The surface this binder covers is made of a helix and its neighbouring strands and loops, and it mixes hydrophobic side chains with charged ones. It belongs to MJ0141, a putative protein adenylyltransferase from Euryarchaeota.

The target sequence, which may be a single domain of the protein, is: MEIIEIIKEFKKDISTILKDKLDRVILFGSYARGDYDEESDVDVLILVKEMPTLKEKQKIIKIASRYSLKYDILISPIIYKKTIKTSFIDEVENYGVEV

The starting design is a helical minibinder of 78 residues: QISIFLLFFRFAQFLRREGLISRRARRALARALDLFEDDELDELSDDEIEAVKSVFVAMRRVARRRPRTFRELLRAAQ

The predicted pose of the binder on its target:
């Protein structure tokens, strides 16, 4: 299964947790550029309209861990409120792969 | 409130970004945390146990040498 298909399934699962809070899920880093190796993390930016609760964060991390074990990858999710403006966020939004 | 699961995941993520633990060690910790919730820690291999120990060693080093960073990581688990 290709990485994009895996992250699409991951997004579906976390959307049941985040619901209206979820804005976008963006694959970035070496997997988005295509220069990953077997040691690379799968970097995923989760943009939200409102920061999740502690319990919601726990569920998201648990889902990421289960996908990582199932597909022998290492999903590294980062959750940011969509209103935060940094050069990092701008680069991910411009050059990442939206899922 | 502090979630032990979120705390260790955030530490492992930070330690990986800093190059202080291997991908294998972060993966072993993720598996250990998953097994902990199901009370199945006896499923860990000796290699996985050593990898988890390396994460705790790295965490202790960060706590000792970079206390502001350590407090910020604790805060992220709230």
């Amino acid at each position: 299964m290709e990485i994009i298909e895996i992250i699409k399934e991951f997004k579906k699962d976390i959307s049941t947790i985040l619901k209206d809070k979820l804005d976008r899920v963006i694959l970035f880093g070496s997997y988005a550029r295509g220069d990953y190796d077997e040691e690379s993390d799968v970097d995923v930016l989760i943009l939200v309209k409102e920061m999740p609760t502690l319990k919601e964060k726990q569920k998201i991390i648990k889902i990421a861990s289960r996908y990582s074990l199932k597909y022998d990858i290492l999903i590294s999710p980062i959750i940011y409120k969509k209103t935060i403006k940094t050069s990092f966020i701008d680069e991910v939004e411009n050059y990442g792969v939206e899922v | 409130q502090i979630s032990i699961f979120l705390l260790f995941f955030r530490f492992a993520q930070f330690l990986r970004r800093e190059g202080l633990i291997s991908r294998r060690a972060r993966r072993a910790l993720a598996r250990a945390l998953d097994l902990f919730e199901d009370d199945e820690l006896d499923e860990l291999s000796d290699d996985e146990i050593e990898a988890v120990k390396s994460v705790f060693v790295a965490m202790r080093r960060v706590a000792r040498r970079r206390p502001r960073t350590f407090r910020e990581l604790l805060r992220a688990a709230q």

Every structure here, and every gain, loss or tie, is a computational estimate rather than a measurement. Each mutant carries one substitution and is compared with the baseline, the best design up to that point.

## R27L

Is predicted binding diminished in the R27L mutant? No, it is enhanced. The starting design has no reliable modelled position on the target. With leucine in the binder's second helix, a pose emerges in which Leu27 rests against the target's Ser68 and Leu74. A hydrophobic side chain probably suits this patch better than a charged one. R27L becomes the baseline.

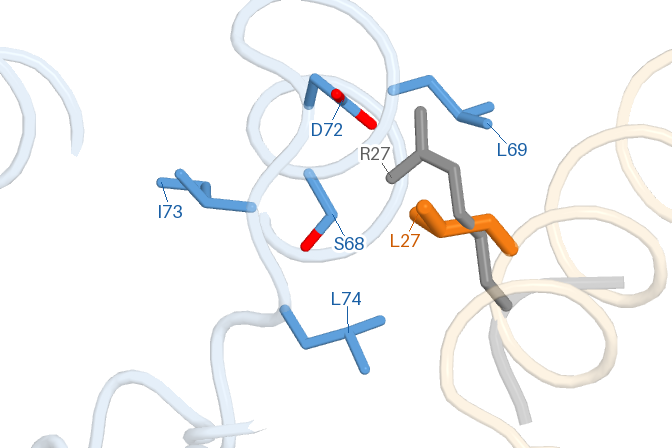
R27L near the target's Ser68, Leu69 and Leu74, with the old side chain in gray, the new one in orange and target residues in blue. These views use one predicted model apiece and draw its polar contacts as dashes; some don't hold up in repeat predictions, and the text doesn't count them.

## R23K

Is the R23K mutant predicted to be the better binder? Yes, by a wide margin. Both side chains, in the second helix, hydrogen-bond to the backbone of the target's Glu38 and Asp72 and lie against Glu39 and Leu74. Lysine gives up arginine's salt bridge and packing with Asp72 and picks up Ile73. Its compact charged tip may fit better among these loops, though the contacts hardly explain so large a gain. R23K is carried forward.

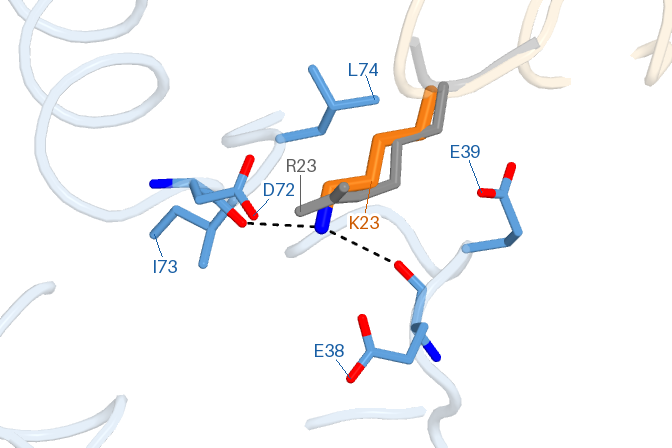
R23K with the target's Glu38, Glu39, Asp72, Ile73 and Leu74.

## S3D

How does S3D affect the computed favourability of binding? It is essentially unaffected. In the binder's opening loop, aspartate touches and hydrogen-bonds to the target's Gln58 just as serine does, so either small polar residue seems adequate. The binder's Leu6 also meets the target's Ile61, without evident benefit. Ser3 stays.

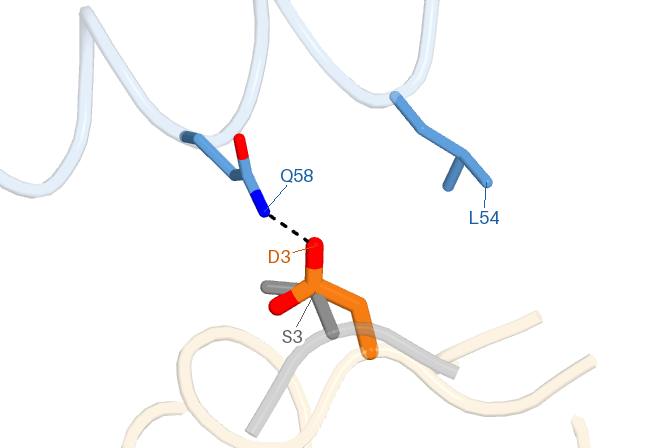
S3D beside the target's Leu54 and Gln58.

## R71A

Does R71A make for a better or a worse binder in the model? Neither; it stays comparable. This position in the fourth helix has no lasting contact with the target as arginine or alanine, which is probably why shortening it matters so little. The baseline is unchanged.

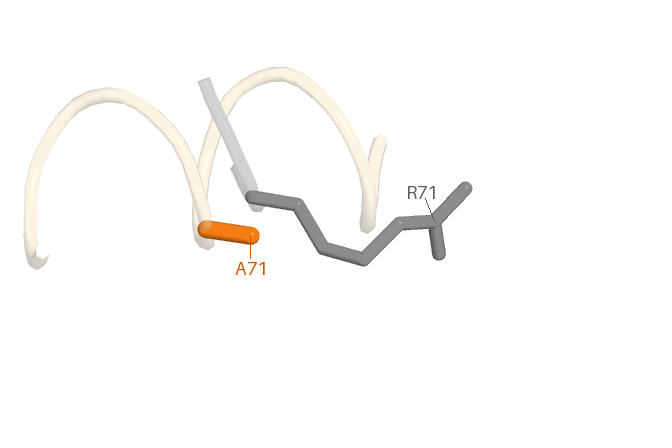
R71A, with no target residue near enough to draw.

## F9Y

Does predicted binding weaken with F9Y? Yes, it does. Phe9, in the binder's first helix, packs against the target's Ile61 and Pro77. Tyrosine keeps only Ile61, which the binder's Leu6 now touches too. The added hydroxyl may be unwelcome between these nonpolar residues. The baseline keeps Phe9.

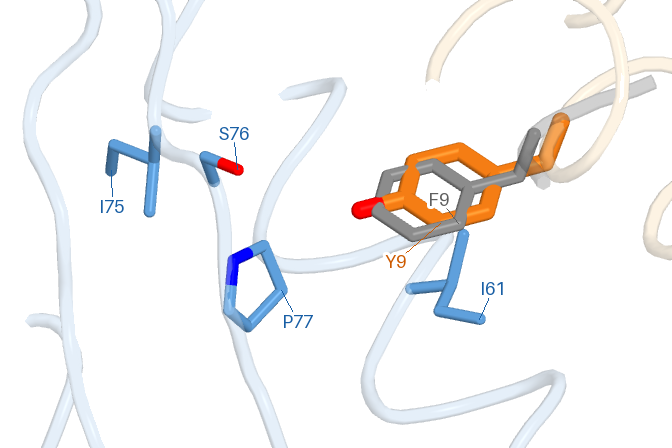
F9Y with the target's Ile61, Ile75, Ser76 and Pro77.

## A76D

Is the A76D mutant expected to outdo the baseline? Yes, it is predicted better. The binder's Ala76, in the fourth helix, makes no steady contact, while aspartate just grazes the target's Lys57. Attraction between opposite charges could help, but no salt bridge appears. The binder's Leu6 gains packing on Ile61, as it does in the neutral S3D and the poorer F9Y, so the cause remains uncertain. A76D joins the baseline.

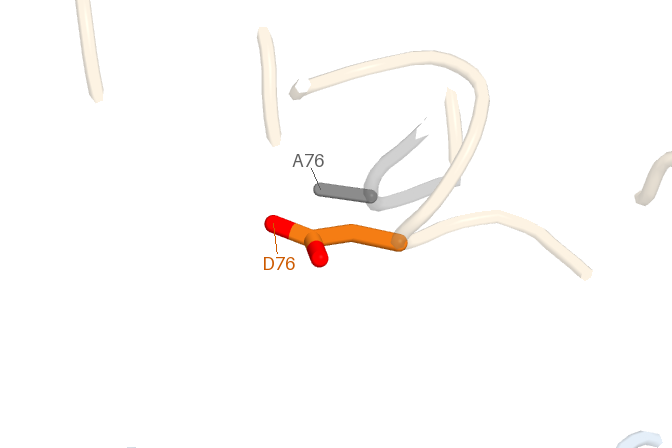
A76D, with no target residue close enough to be shown.

## A77L

What does A77L do to the predicted favourability of binding? It goes down. At the next position in the fourth helix, leucine only brushes the target's Leu54, as alanine does, and the binder's Ser3 loses its packing on that residue. The extra bulk may disturb the neighbourhood without burying useful surface. Ala77 is retained.

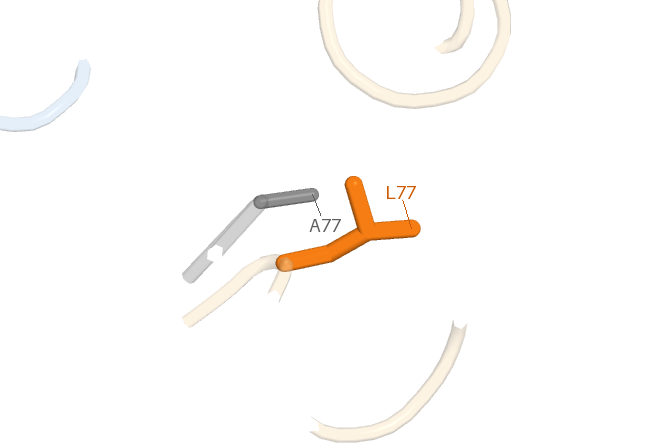
A77L, shown without target residues because none lies close enough.

## L6R

Is the binder predicted to be better or worse with L6R? Much worse. Leu6, in the first helix, packs against the target's Lys57 and Ile61. Arginine leaves both for Leu54 and a hydrogen bond to Gln58. The binder's Ser3 also loses Leu54, and its Lys23 stops packing on Glu39. A new hydrogen bond seems poor compensation for lost hydrophobic packing, especially with a positive charge brought near Lys57. Leu6 stays.

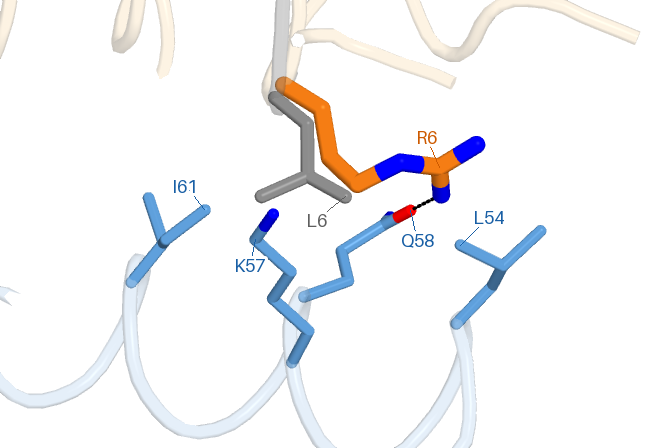
L6R among the target's Leu54, Lys57, Gln58 and Ile61.

## L27R

Is modelled binding diminished by L27R, which restores the original arginine? Yes, sharply. In this baseline, Leu27 lies against the target's Ser68, Leu69 and Leu74. Arginine trades these for a salt bridge with Asp72 and a hydrogen bond to the backbone of Ile73, while the binder's Arg26 gains contacts with Asp41, Ile75 and Ser76.

The cost spreads along the binder: Arg16 loses the target's Leu74, Lys23 its bond to the Asp72 backbone, and Ala30 its contact with Leu69. The new polar links apparently cannot replace a covered hydrophobic patch, so Leu27 remains.

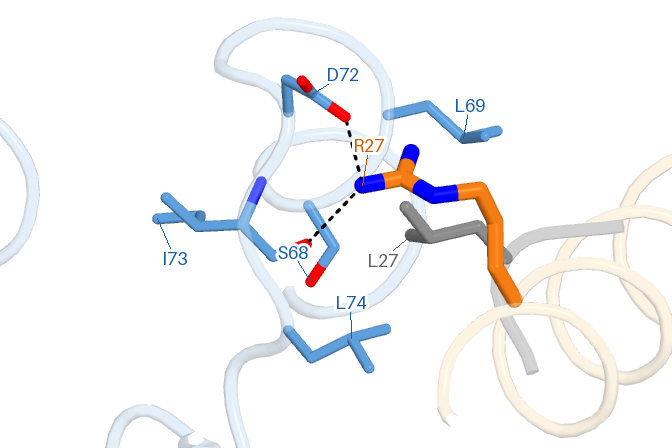
L27R with the target's Ser68, Leu69, Asp72, Ile73 and Leu74.

## A30I

Does the A30I mutant come out as the better predicted binder? No, it comes out worse. Ala30, a turn along from Leu27, sits against the target's Leu69. Isoleucine keeps that contact and adds Ser65, and the binder's Gln1 reaches Leu54. Despite the added contacts, a branched side chain may be too bulky where the two helices meet. Ala30 is kept.

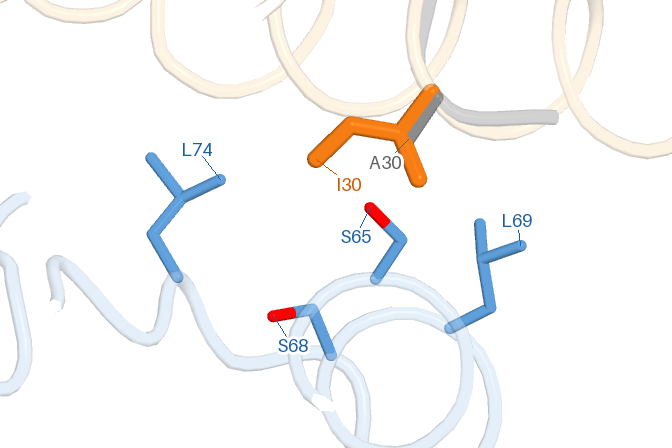
A30I facing the target's Ser65, Ser68, Leu69 and Leu74.

## F9T

How does the computed favourability of binding respond to F9T? It falls. Threonine holds on to the target's Ile61 but loses Pro77, while the binder's Phe5 settles onto Ile61. Like tyrosine, threonine brings a hydroxyl to a nonpolar spot, and its branching also suits a helix poorly. Either could contribute, and the substitution is dropped.

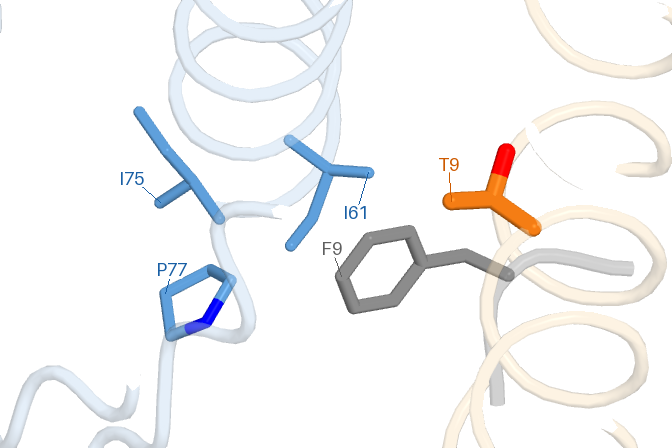
F9T near the target's Ile61, Ile75 and Pro77.

## E37M

Would E37M give a better or a worse binder, as modelled? A far worse one. Glu37, in the second helix, forms a salt bridge with the target's Lys62, whereas neutral methionine can only lean on it. The binder's Asp38 takes over the bridge, Gln1 picks up the target's Leu54 and Lys23 picks up Asp72, but Ala30 loses Leu69. The charge pair may therefore help most when made from position 37, where it could keep the helix seated. Glu37 stays.

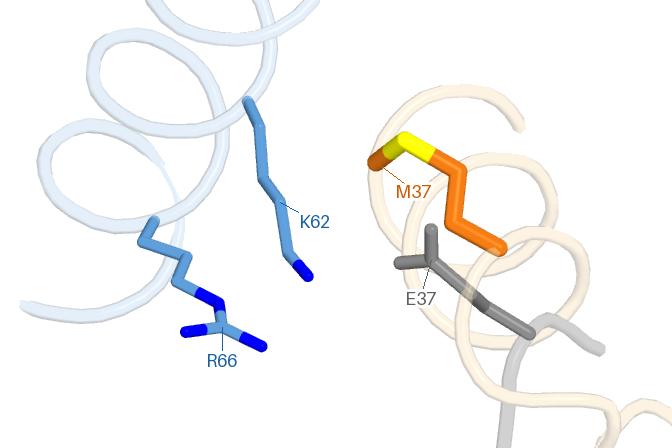
E37M opposite the target's Lys62 and Arg66.

## A30H

Is predicted binding reduced in the A30H mutant? Yes, it is reduced. Histidine keeps alanine's contact with the target's Leu69 and both touches and hydrogen-bonds to Ser65. In the binder's first helix, Phe5 gains Ile61 and Ser65, and Phe9 gains Ala64. Two chemically different larger residues have now fared worse at position 30, which suggests that space is the limit. The baseline keeps alanine.

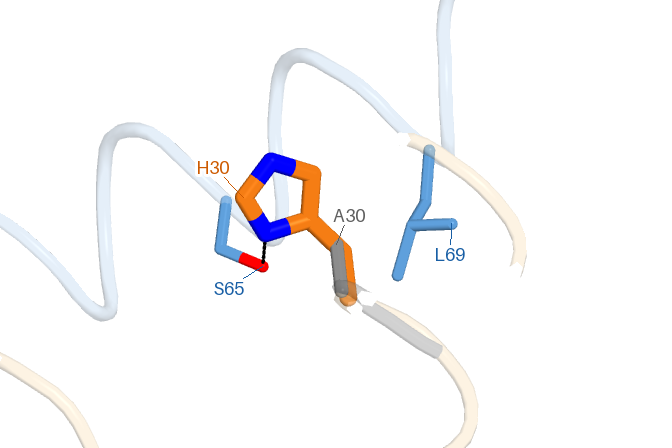
A30H beside the target's Ser65 and Leu69.

## K23D

Is the K23D mutant predicted to beat the baseline? No, it is far worse. Lys23 donates hydrogen bonds to the backbone of the target's Glu38 and Asp72, and with aspartate the binder no longer has a dependable pose at all. A short, negative side chain cannot donate those bonds and is probably repelled by these acidic loops. Lys23 is retained.

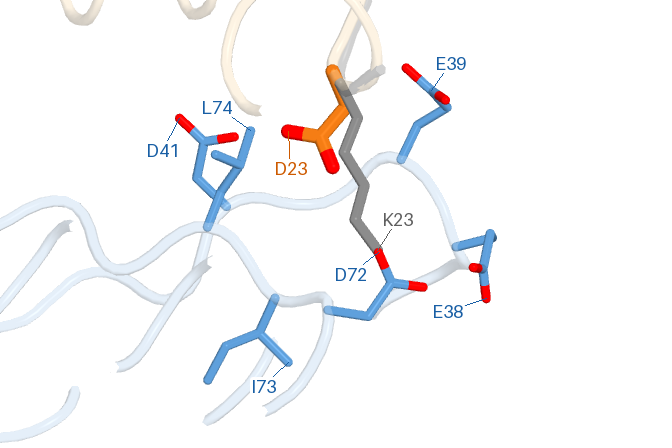
K23D laid onto the earlier design's pose, near the target's Glu38, Glu39, Asp41 and Asp72.

## L6Q

What happens to the predicted favourability of binding with L6Q? It drops steeply. Glutamine still touches the target's Ile61 and hydrogen-bonds to the backbone of Leu54, but loses leucine's packing on Lys57. Since glutamine is neutral, arginine's charge is unlikely to be the whole problem at this position; both may lack the hydrophobic fit of leucine. The baseline stands.

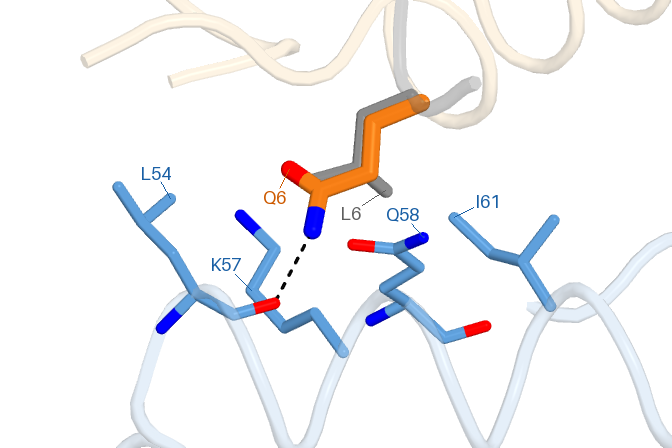
L6Q with the target's Leu54, Lys57, Gln58 and Ile61.

## F9A

Does F9A leave the modelled binder better or worse? Neither; it is about level. Alanine loses the target's Pro77 and scarcely reaches Ile61, which the binder's Phe5 now packs against. The binder's Arg17 replaces Arg16 in a salt bridge with Asp41, and its Gln13 touches Ser76 instead of hydrogen-bonding to it.

Losing Pro77 therefore cannot by itself explain the tyrosine and threonine results. Their hydroxyls are a plausible cause, while alanine stays nonpolar and may let its neighbours compensate. With no gain, Phe9 remains.

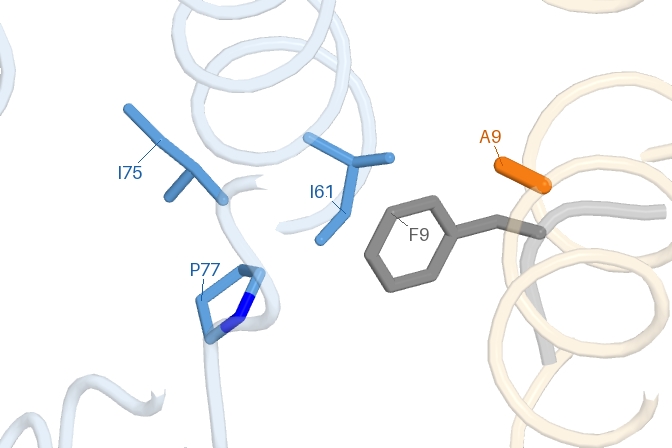
F9A near the target's Ile61, Ile75 and Pro77.

## L6F

Does L6F diminish predicted binding? Yes, greatly. Phenylalanine packs on the target's Leu54, Gln58 and Ile61 but, like arginine and glutamine, loses Lys57. The binder's Ser3 also loses its contact with Leu54 and its hydrogen bond to Gln58. Hydrophobicity alone is evidently not enough, and leucine's size and shape seem to matter. Leu6 is kept.

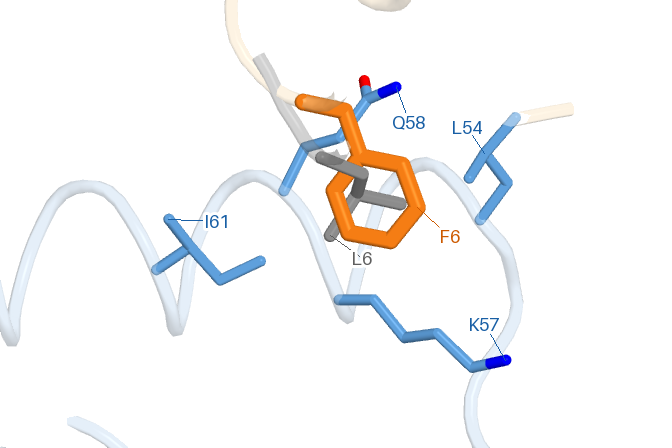
L6F among the target's Leu54, Lys57, Gln58 and Ile61.

## F5Y

Is the F5Y mutant the better binder by prediction? Yes, it is better. Phe5, in the first helix, makes only glancing contact with the target's Ile61, whereas tyrosine packs against both Ile61 and Lys62. The backbone of the binder's Gln78 also gains a hydrogen bond to Lys57. A hydroxyl-tipped ring plausibly suits this border between hydrophobic and charged surface, although the hydroxyl shows no hydrogen bond to the target. F5Y is carried forward.

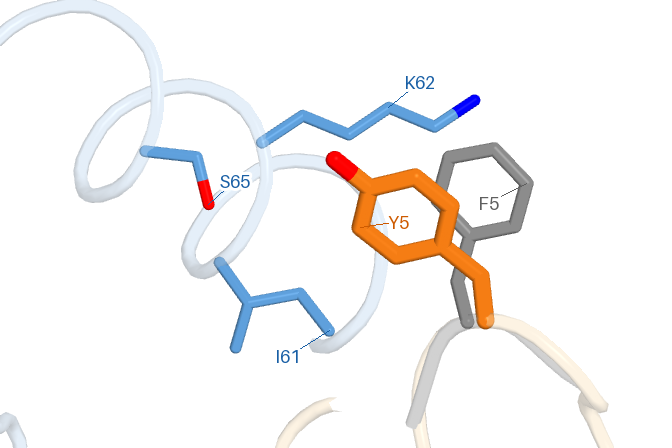
F5Y with the target's Ile61, Lys62 and Ser65.

## What this target wants

The best design overall is F5Y/R23K/R27L/A76D. It is predicted to bind far better than the starting design, and its interface is modelled with confidence.

Its sequence is: QISIYLLFFRFAQFLRREGLISKRARLALARALDLFEDDELDELSDDEIEAVKSVFVAMRRVARRRPRTFRELLRDAQ

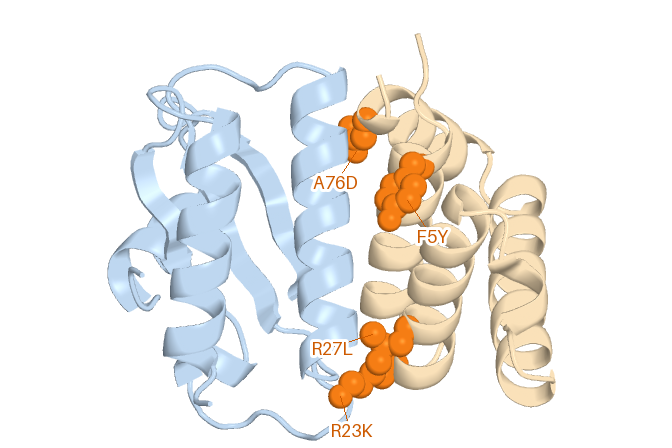
The whole final complex, with the target in pale blue, the binder in pale orange and the side chains that differ from the start as orange spheres.

Along the binder's first helix, the predictions favor leucine at position 6, against the target's Lys57 and Ile61, and tyrosine at 5, across Ile61 and Lys62. Position 9 accepts phenylalanine or alanine. The binder's Gln13, Arg16 and Arg17 add polar links to the target's Glu39, Asp41, Ser76 and Pro77, though none is tested by substitution.

Along the second helix, they favor lysine at 23 to meet the acidic loops, leucine at 27 to cover the target's Leu74, a small alanine at 30 against Leu69, and glutamate at 37 opposite Lys62. Aspartate at binder position 76 also helps, for less clear reasons, while positions 3 and 71 tolerate the substitutions tried.

The predictions argue against a polar or aromatic residue at 6, a hydroxyl at 9, an acid at 23, arginine at 27, extra bulk at 30 or 77, and removing the charge at 37. Across this surface, they reward a side chain's fit to its own patch more consistently than an added hydrogen bond or salt bridge.